The target was a DUF2829 domain-containing protein from Pararobbsia silviterrae.

Target sequence: MDIGGAIAALKDGERVARRGWNGKDMWLALSPGVSAVPADKFWARPNRAYAASTESGAADVLPSVTMKTATGEILMGWLASQTDLLANDWFVLEGQ

Starting minibinder: SEEEEIRRVIRLIRRLIELLDEPDPAENPEIRAEIERLMDEIQERLRNSKNPKLRAVVDNFAVVVAEIDIGGNLLGAIKLAERVIKKLS

In silico complex, binder last:
Amino acid sequence: MDIGGAIAALKDGERVARRGWNGKDMWLALSPGVSAVPADKFWARPNRAYAASTESGAADVLPSVTMKTATGEILMGWLASQTDLLANDWFVLEGQ
Amino acid sequence: SEEEEIRRVIRLIRRLIELLDEPDPAENPEIRAEIERLMDEIQERLRNSKNPKLRAVVDNFAVVVAEIDIGGNLLGAIKLAERVIKKLS
Repeated sequence: MDIGGAIAALKDGERVARRGWNGKDMWLALSPGVSAVPADKFWARPNRAYAASTESGAADVLPSVTMKTATGEILMGWLASQTDLLANDWFVLEGQ
Repeated sequence: SEEEEIRRVIRLIRRLIELLDEPDPAENPEIRAEIERLMDEIQERLRNSKNPKLRAVVDNFAVVVAEIDIGGNLLGAIKLAERVIKKLS
């Protein structure tokens, strides 16, 4: 599938990868966005303090794409390349 | 039984969701400690299971853990955990 299909799958809660990555065991997942997260729903103290300081006592959390790297780390904030955006070898990881 | 194992993991994830939904869980040491314990127990059970359904969600649950420990968005973590339960149901 193309990037449009991969993004739709991410939004559905699926993990996606490129076939060109398959030997590297990499994948993407969506960290969902949530509007108006109350201060007491932030785990980290700086984020909690910021949300508590706003007029509403809350802050928006934008969605982001999370990558599992080839070496086993979780990177929250995947930086898509032009090659990735234009690729047609995207697929959904189901029980692999 | 395999159904019993899946049901047990679902109960643990539902308990995790309940604690995440408590008022101010990050500032309650007992709730914080139980959240960490549940994440560890769930991950261990998923990684060690021979059940194909449980194996299939190991990585999905790793994203839940990352959302709590790194992302810090507990409402986002609840959404992700509910999707894991749906995949197991």

All structures and outcomes here were computed, not measured.

## Variant 1

The binder replacements D24→M, R55→Y, V63→L and E82→K were, in a word, better in prediction, and this variant became the incumbent. In a loop, M24 stayed against target D40 but gave up aspartate's salt bridge to target R48, and two other salt bridges vanished. On helix 3, L63 offered a larger hydrophobic side chain to target W27 and A29, a plausible but unisolated gain. Y55 only grazed the target, and K82 made no lasting contact.

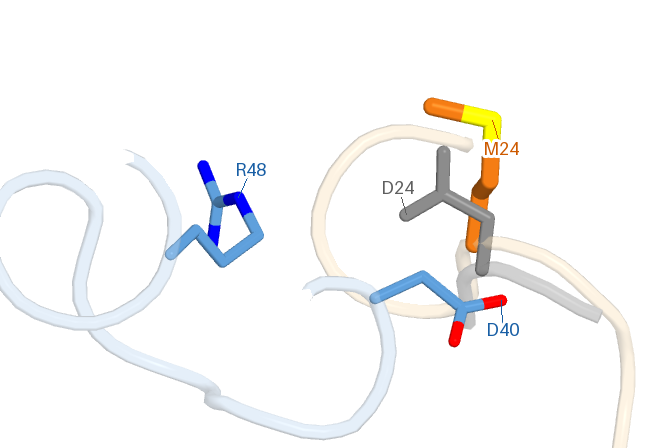
D24→M beside target D40 and R48, with the old side chain gray, the new one orange and target residues blue. Throughout, dashed lines are the polar contacts of just the one model drawn; some don't hold up in repeat predictions, and the text doesn't count them.

## Variant 2

E22→D and L75→I were expected to lower affinity and were dropped. Loop residue 22 kept its backbone hydrogen bond to target K41, and position 75 on helix 4 still met target V34, V37 and K41. However, binder M24 left target D40 and binder K79 left target V34, suggesting that small changes of shape had unsettled nearby contacts.

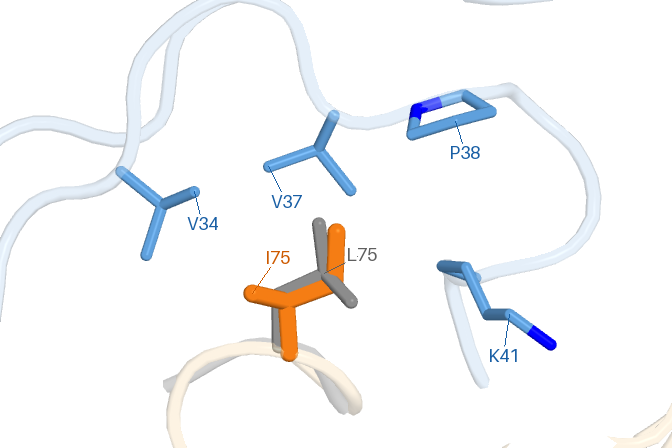
L75→I among target V34, V37, P38 and K41.

## Variant 3

Carrying A56→G, D59→N, A66→M and D69→L on helix 3, the binder was predicted to attach far less firmly, with no reliable placement. Asparagine could not reproduce D59's salt bridge to target R15, and methionine may have been too large where A66 met target I74. Glycine may also have loosened the helix.

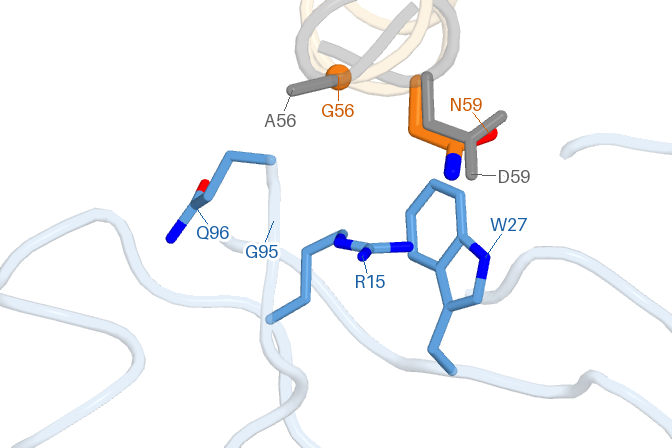
D59→N and A56→G near target R15, W27, G95 and Q96.

## Variant 4

With Y55→K, D69→E, G71→D and N73→G, predicted binding deteriorated sharply. D71, at the end of helix 3, gained hydrogen bonds to target N47 and the backbone of W43 and A44. But in the adjoining loop, position 73 left target V61, and G72 lost its backbone hydrogen bond to target W43. The new contacts may have come at the cost of the loop's fit.

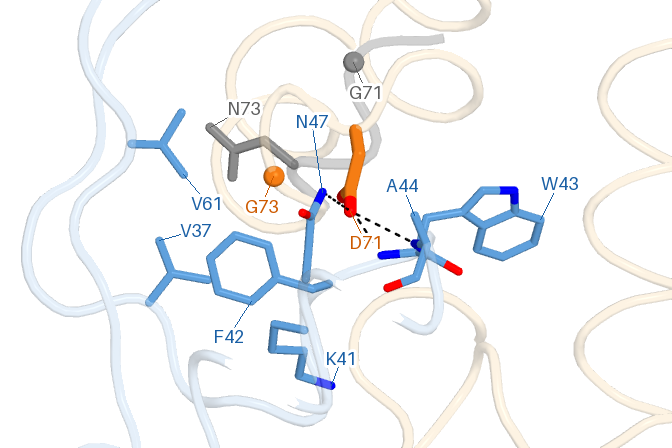
G71→D and N73→G with target V37, K41, F42, W43, A44, N47 and V61.

## Variant 5

The modelled verdict on N73→Y and K79→T was much worse, and the complex could not be placed with confidence. Tyrosine may have overfilled the space where N73 met target V61. On helix 4, threonine probably lacked the reach that let K79 lie against target V34 and hydrogen-bond to the backbone of G33.

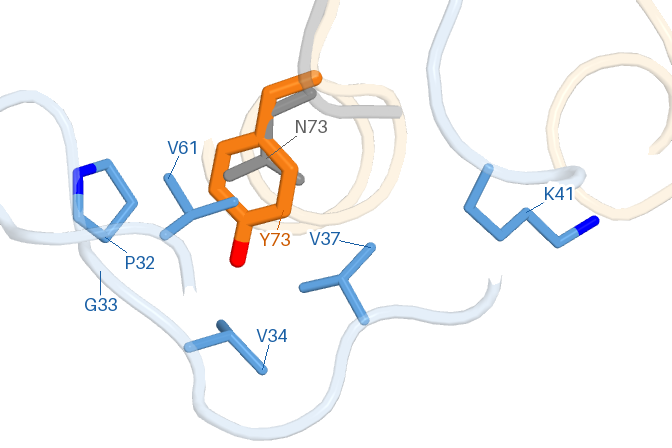
N73→Y near target P32, G33, V34, V37, K41 and V61.

## Variant 6

N73→S and L80→F were expected to weaken binding. S73 touched target V37 instead of V61, while F80 on helix 4 added target S31 to leucine's contact with P32. Binder G72 again lost its bond to target W43, and binder K79 left target V34. Asparagine at 73 may have helped hold the loop in shape.

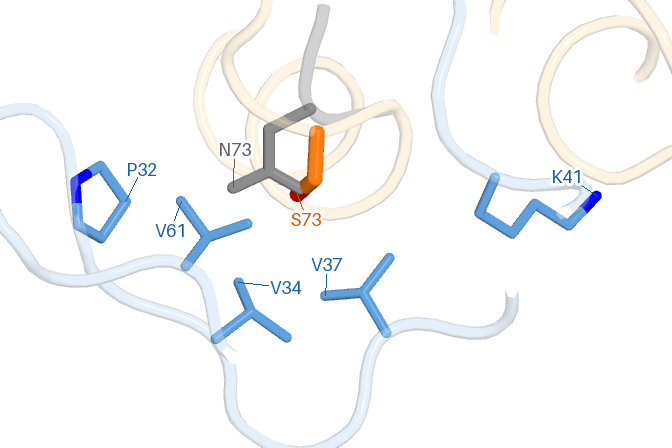
N73→S among target P32, V34, V37, K41 and V61.

## Variant 7

With N73→I and G76→V, the binder was predicted to hold far less tightly and found no dependable pose. G76 on helix 4 had just brushed target P32 and V34, so there may have been no room for a side chain. Branched isoleucine could also have strained the loop.

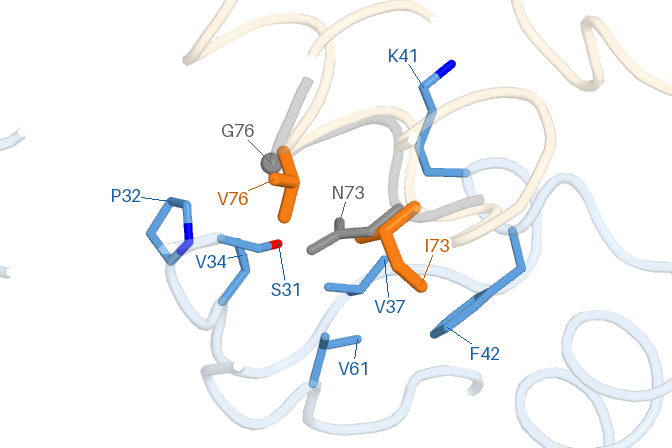
N73→I and G76→V near target S31, P32, V34, V37, K41, F42 and V61.

## Variant 8

On adding I70→L and G71→N, computed binding improved, and both joined the incumbent. At the end of helix 3, L70 reached target I74 as well as M76, and N71 rested against M76, which glycine had only skimmed. Together they seemed to cover this hydrophobic patch more fully.

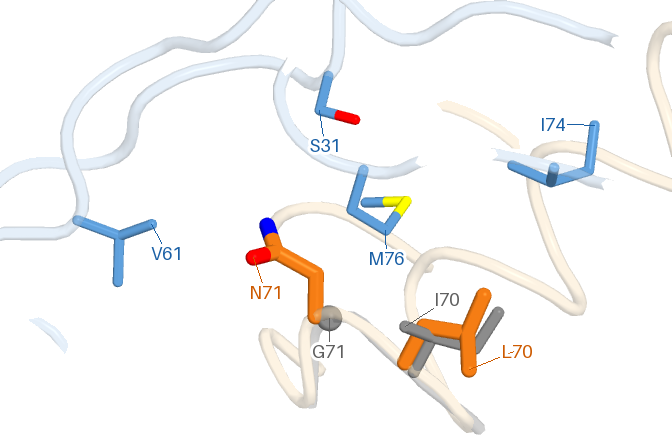
I70→L and G71→N beside target S31, V61, I74 and M76.

## Variant 9

N60→D and D69→E came out better in the model and were carried forward. Both lay on helix 3, where position 60 had no persistent target contact and 69 merely grazed target W43, before and after. Binder A56 even left target G95, so the contacts did not explain the gain.

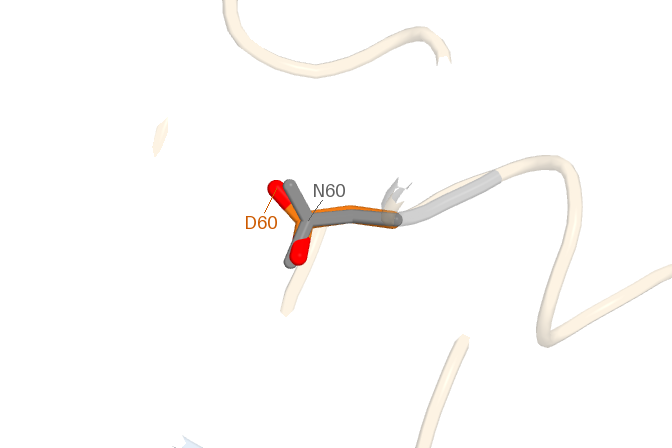
N60→D, with no target residue close enough to be drawn.

## Variant 10

R8→E and E44→R were expected to leave affinity about intact, and the incumbent stayed. These positions on helices 1 and 2 made no sustained target contact with either charge, which probably explained the indifference.

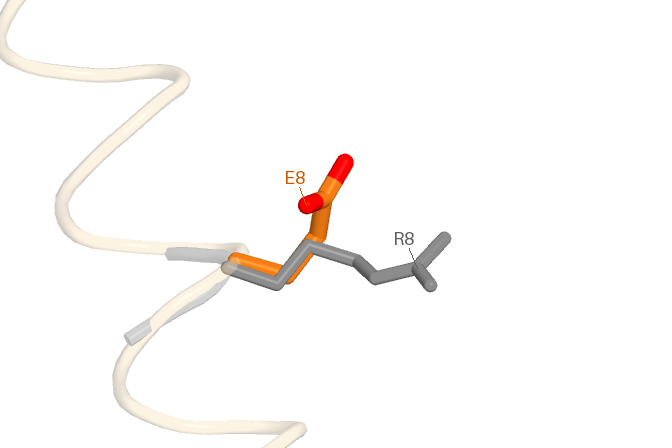
R8→E, with no target residue close enough to be drawn.

## Variant 11

Carrying L20→F and G76→M, the binder was predicted to attach much more weakly, without a trustworthy pose. L20 on helix 1 had bonded to target K41 through its backbone, which phenylalanine could in principle also do. I suspected position 76 more, since bulk again faced target P32 and V34.

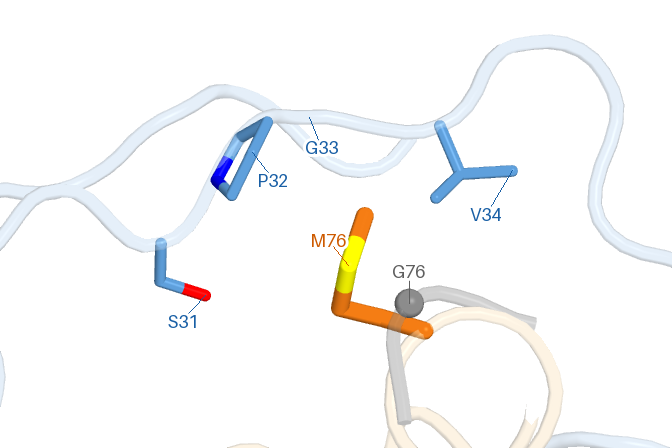
G76→M against target S31, P32, G33 and V34.

## Variant 12

With E22→K and L74→I, predicted binding was essentially unchanged, and neither was kept. K22 preserved the backbone bond to target K41 despite the charge reversal. At the start of helix 4, I74 retained leucine's backbone bond to K41 and its packing against target K41 and W43. Binder D60 gained a salt bridge to target R15, without evident net benefit.

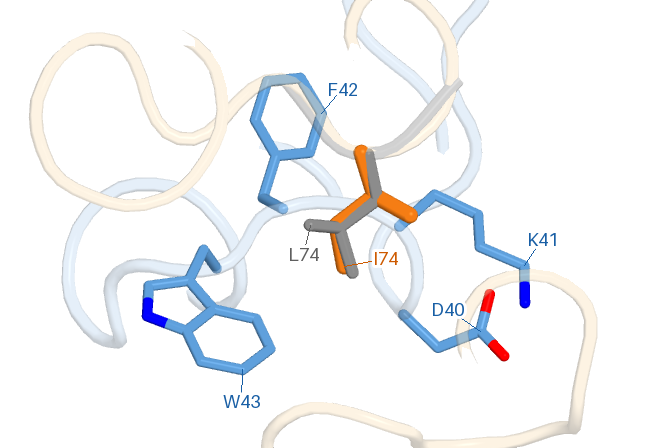
L74→I beside target D40, K41, F42 and W43.

## Variant 13

E27→D, R32→N, I35→L and R83→D were, in short, far worse in prediction. The shorter loop residue D27 kept the salt bridge to target R48 but no longer packed against it. On helix 2, N32 and L35 still met target W43, and removing R32's positive charge near R48 did not rescue the variant. Position 83 on helix 4 lost its faint touch on target G13.

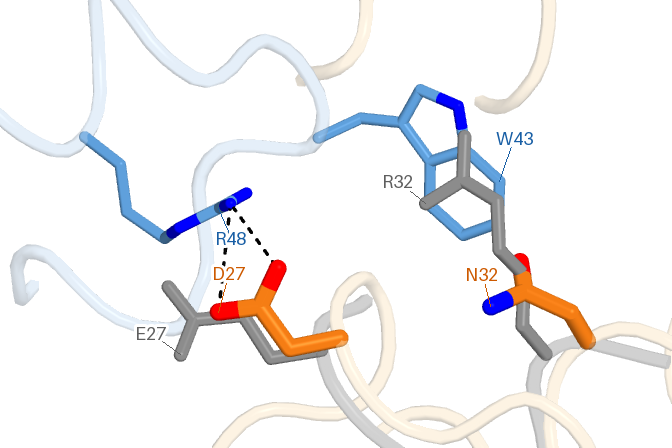
E27→D and R32→N with target W43 and R48.

## Variant 14

E27→D and R83→T were expected to reduce affinity. Again D27 held the salt bridge to target R48 without the packing, and position 83 left target G13. Glutamate's extra length probably mattered, although R83 had changed both times. The milder loss here hinted that the helix 2 replacements, or aspartate at 83, had done further harm.

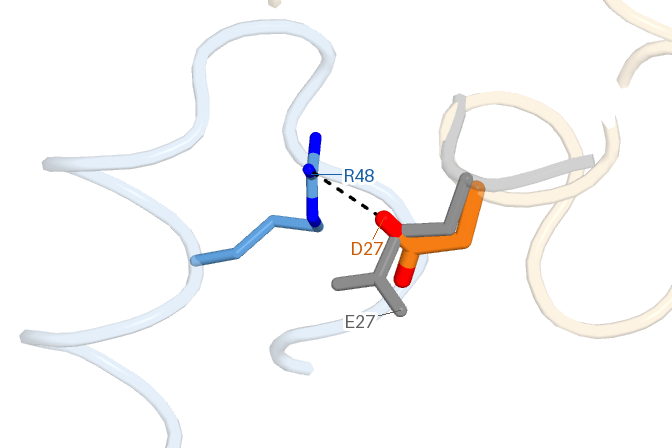
E27→D beside target R48.

## Variant 15

Bearing M24→K and R32→W, the binder was predicted to grip far less firmly, and its position became uncertain. Lysine might have paired with target D40, but it also brought positive charge near target R48. Tryptophan may have been too bulky where R32 lay against target W43.

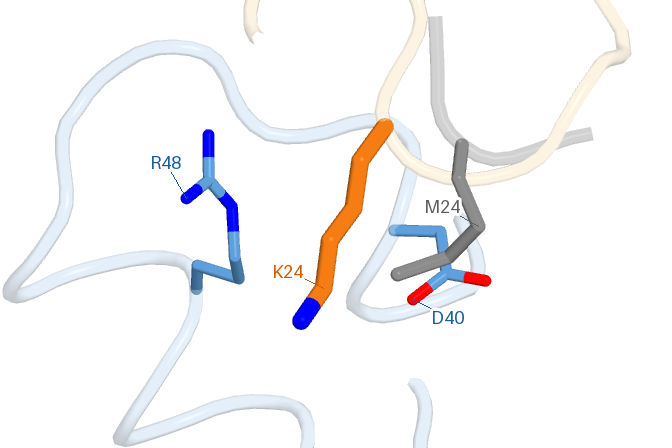
M24→K near target D40 and R48.

## Variant 16

With D21→W, E36→W, N71→S and L75→A, modelled binding fell steeply. W21 on helix 1 added packing against target K41, while W36 on helix 2 still only brushed target W43. Meanwhile S71 nearly lost target M76, and A75 no longer reached K41. Shrinking these two side chains probably cost more than the tryptophans supplied.

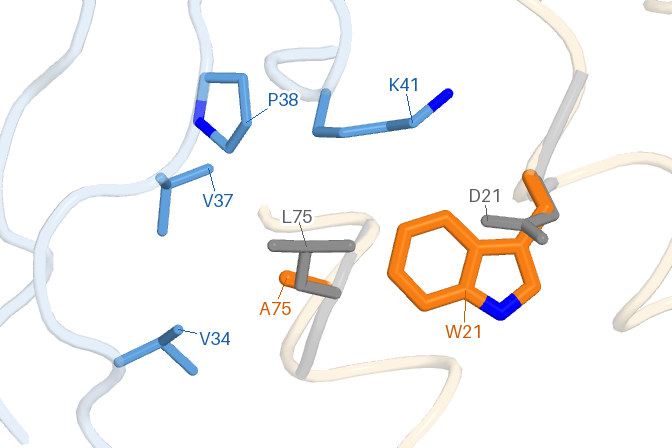
L75→A and D21→W among target V34, V37, P38 and K41.

## Variant 17

The computed result for E67→V and G76→V was much worse, with no credible pose. Valine could not make the hydrogen bond from E67 on helix 3 to target S31. Every enlargement of G76 had now accompanied a lost pose, consistent with crowding, though each came with a second replacement.

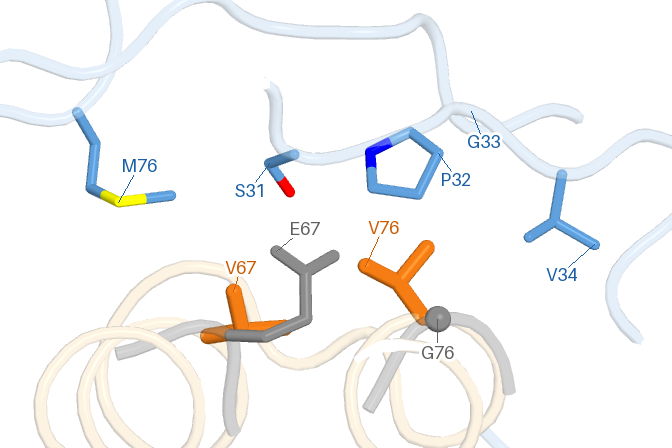
G76→V and E67→V near target S31, P32, G33, V34 and M76.

## Variant 18

P25→Y and L75→N were expected to lower affinity greatly, and no convincing complex emerged. Asparagine put a polar amide where leucine had met target V34, V37 and K41, probably a poor match for the valines. Losing P25, which skirted target D40, K41 and W43, may also have loosened its loop.

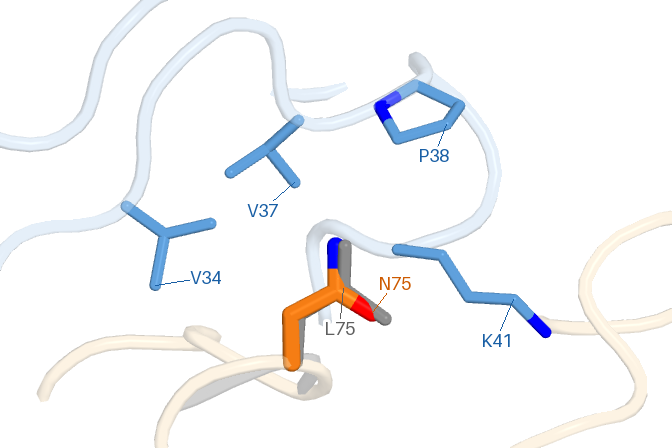
L75→N, with the variant laid onto the earlier design's pose, beside target V34, V37, P38 and K41.

## Variant 19

Carrying A26→D, A66→M, L70→V and N73→A, the binder was predicted to attach far less firmly and could not be reliably positioned. D26 put a charge where the loop's alanine had touched target W43. M66 may again have crowded target I74, while V70 and A73 offered less to target M76 and V61. No single cause could be separated.

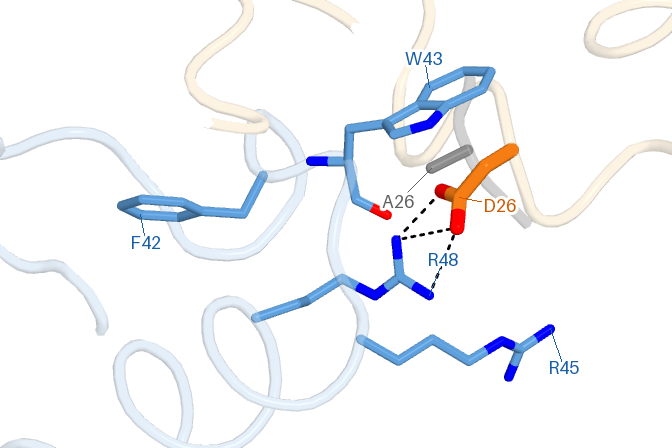
A26→D near target F42, W43, R45 and R48.

## The resulting design

Variant 9 was the overall best, predicted to bind far better than the start and with a confidently modelled interface. It carried D24→M, R55→Y, N60→D, V63→L, D69→E, I70→L, G71→N and E82→K.

Final sequence: SEEEEIRRVIRLIRRLIELLDEPMPAENPEIRAEIERLMDEIQERLRNSKNPKLYAVVDDFALVVAEIELNGNLLGAIKLAKRVIKKLS

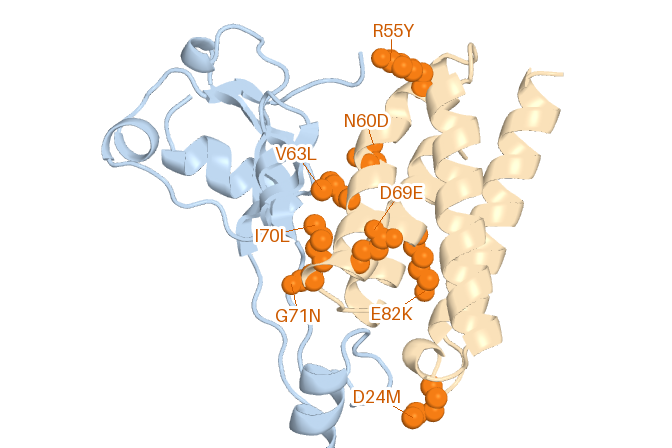
The whole final complex, with the target pale blue, the binder pale orange and side chains differing from the start as orange spheres.

## What this target wanted

The predictions favored a close hydrophobic fit along helix 3, though replacements always came in groups and single-position preferences remained inferences. Binder L63 covered target W27 and A29, small A66 met target I74, and L70 and N71 covered target M76. Acidic side chains supplied the polar contacts: binder D59 to target R15, E67 to S31, and E27 to R48.

Target K41 and W43 formed the other anchor. Binder residues 20 to 22 and 74 bonded to K41 through their backbones, as G72 did to W43, while binder A26, R32, I35 and I68 packed around W43. The models favored asparagine at binder position 73, leucine or isoleucine at 74, leucine at 75 against target V34 and V37, and glycine at 76.

The predictions argued against bulk at binder positions 66 and 76, replacing N73 or L75, shortening E27, and removing the acids at 59 and 67. Charge reversals were tolerated away from the interface and at position 22, where the backbone made the contact.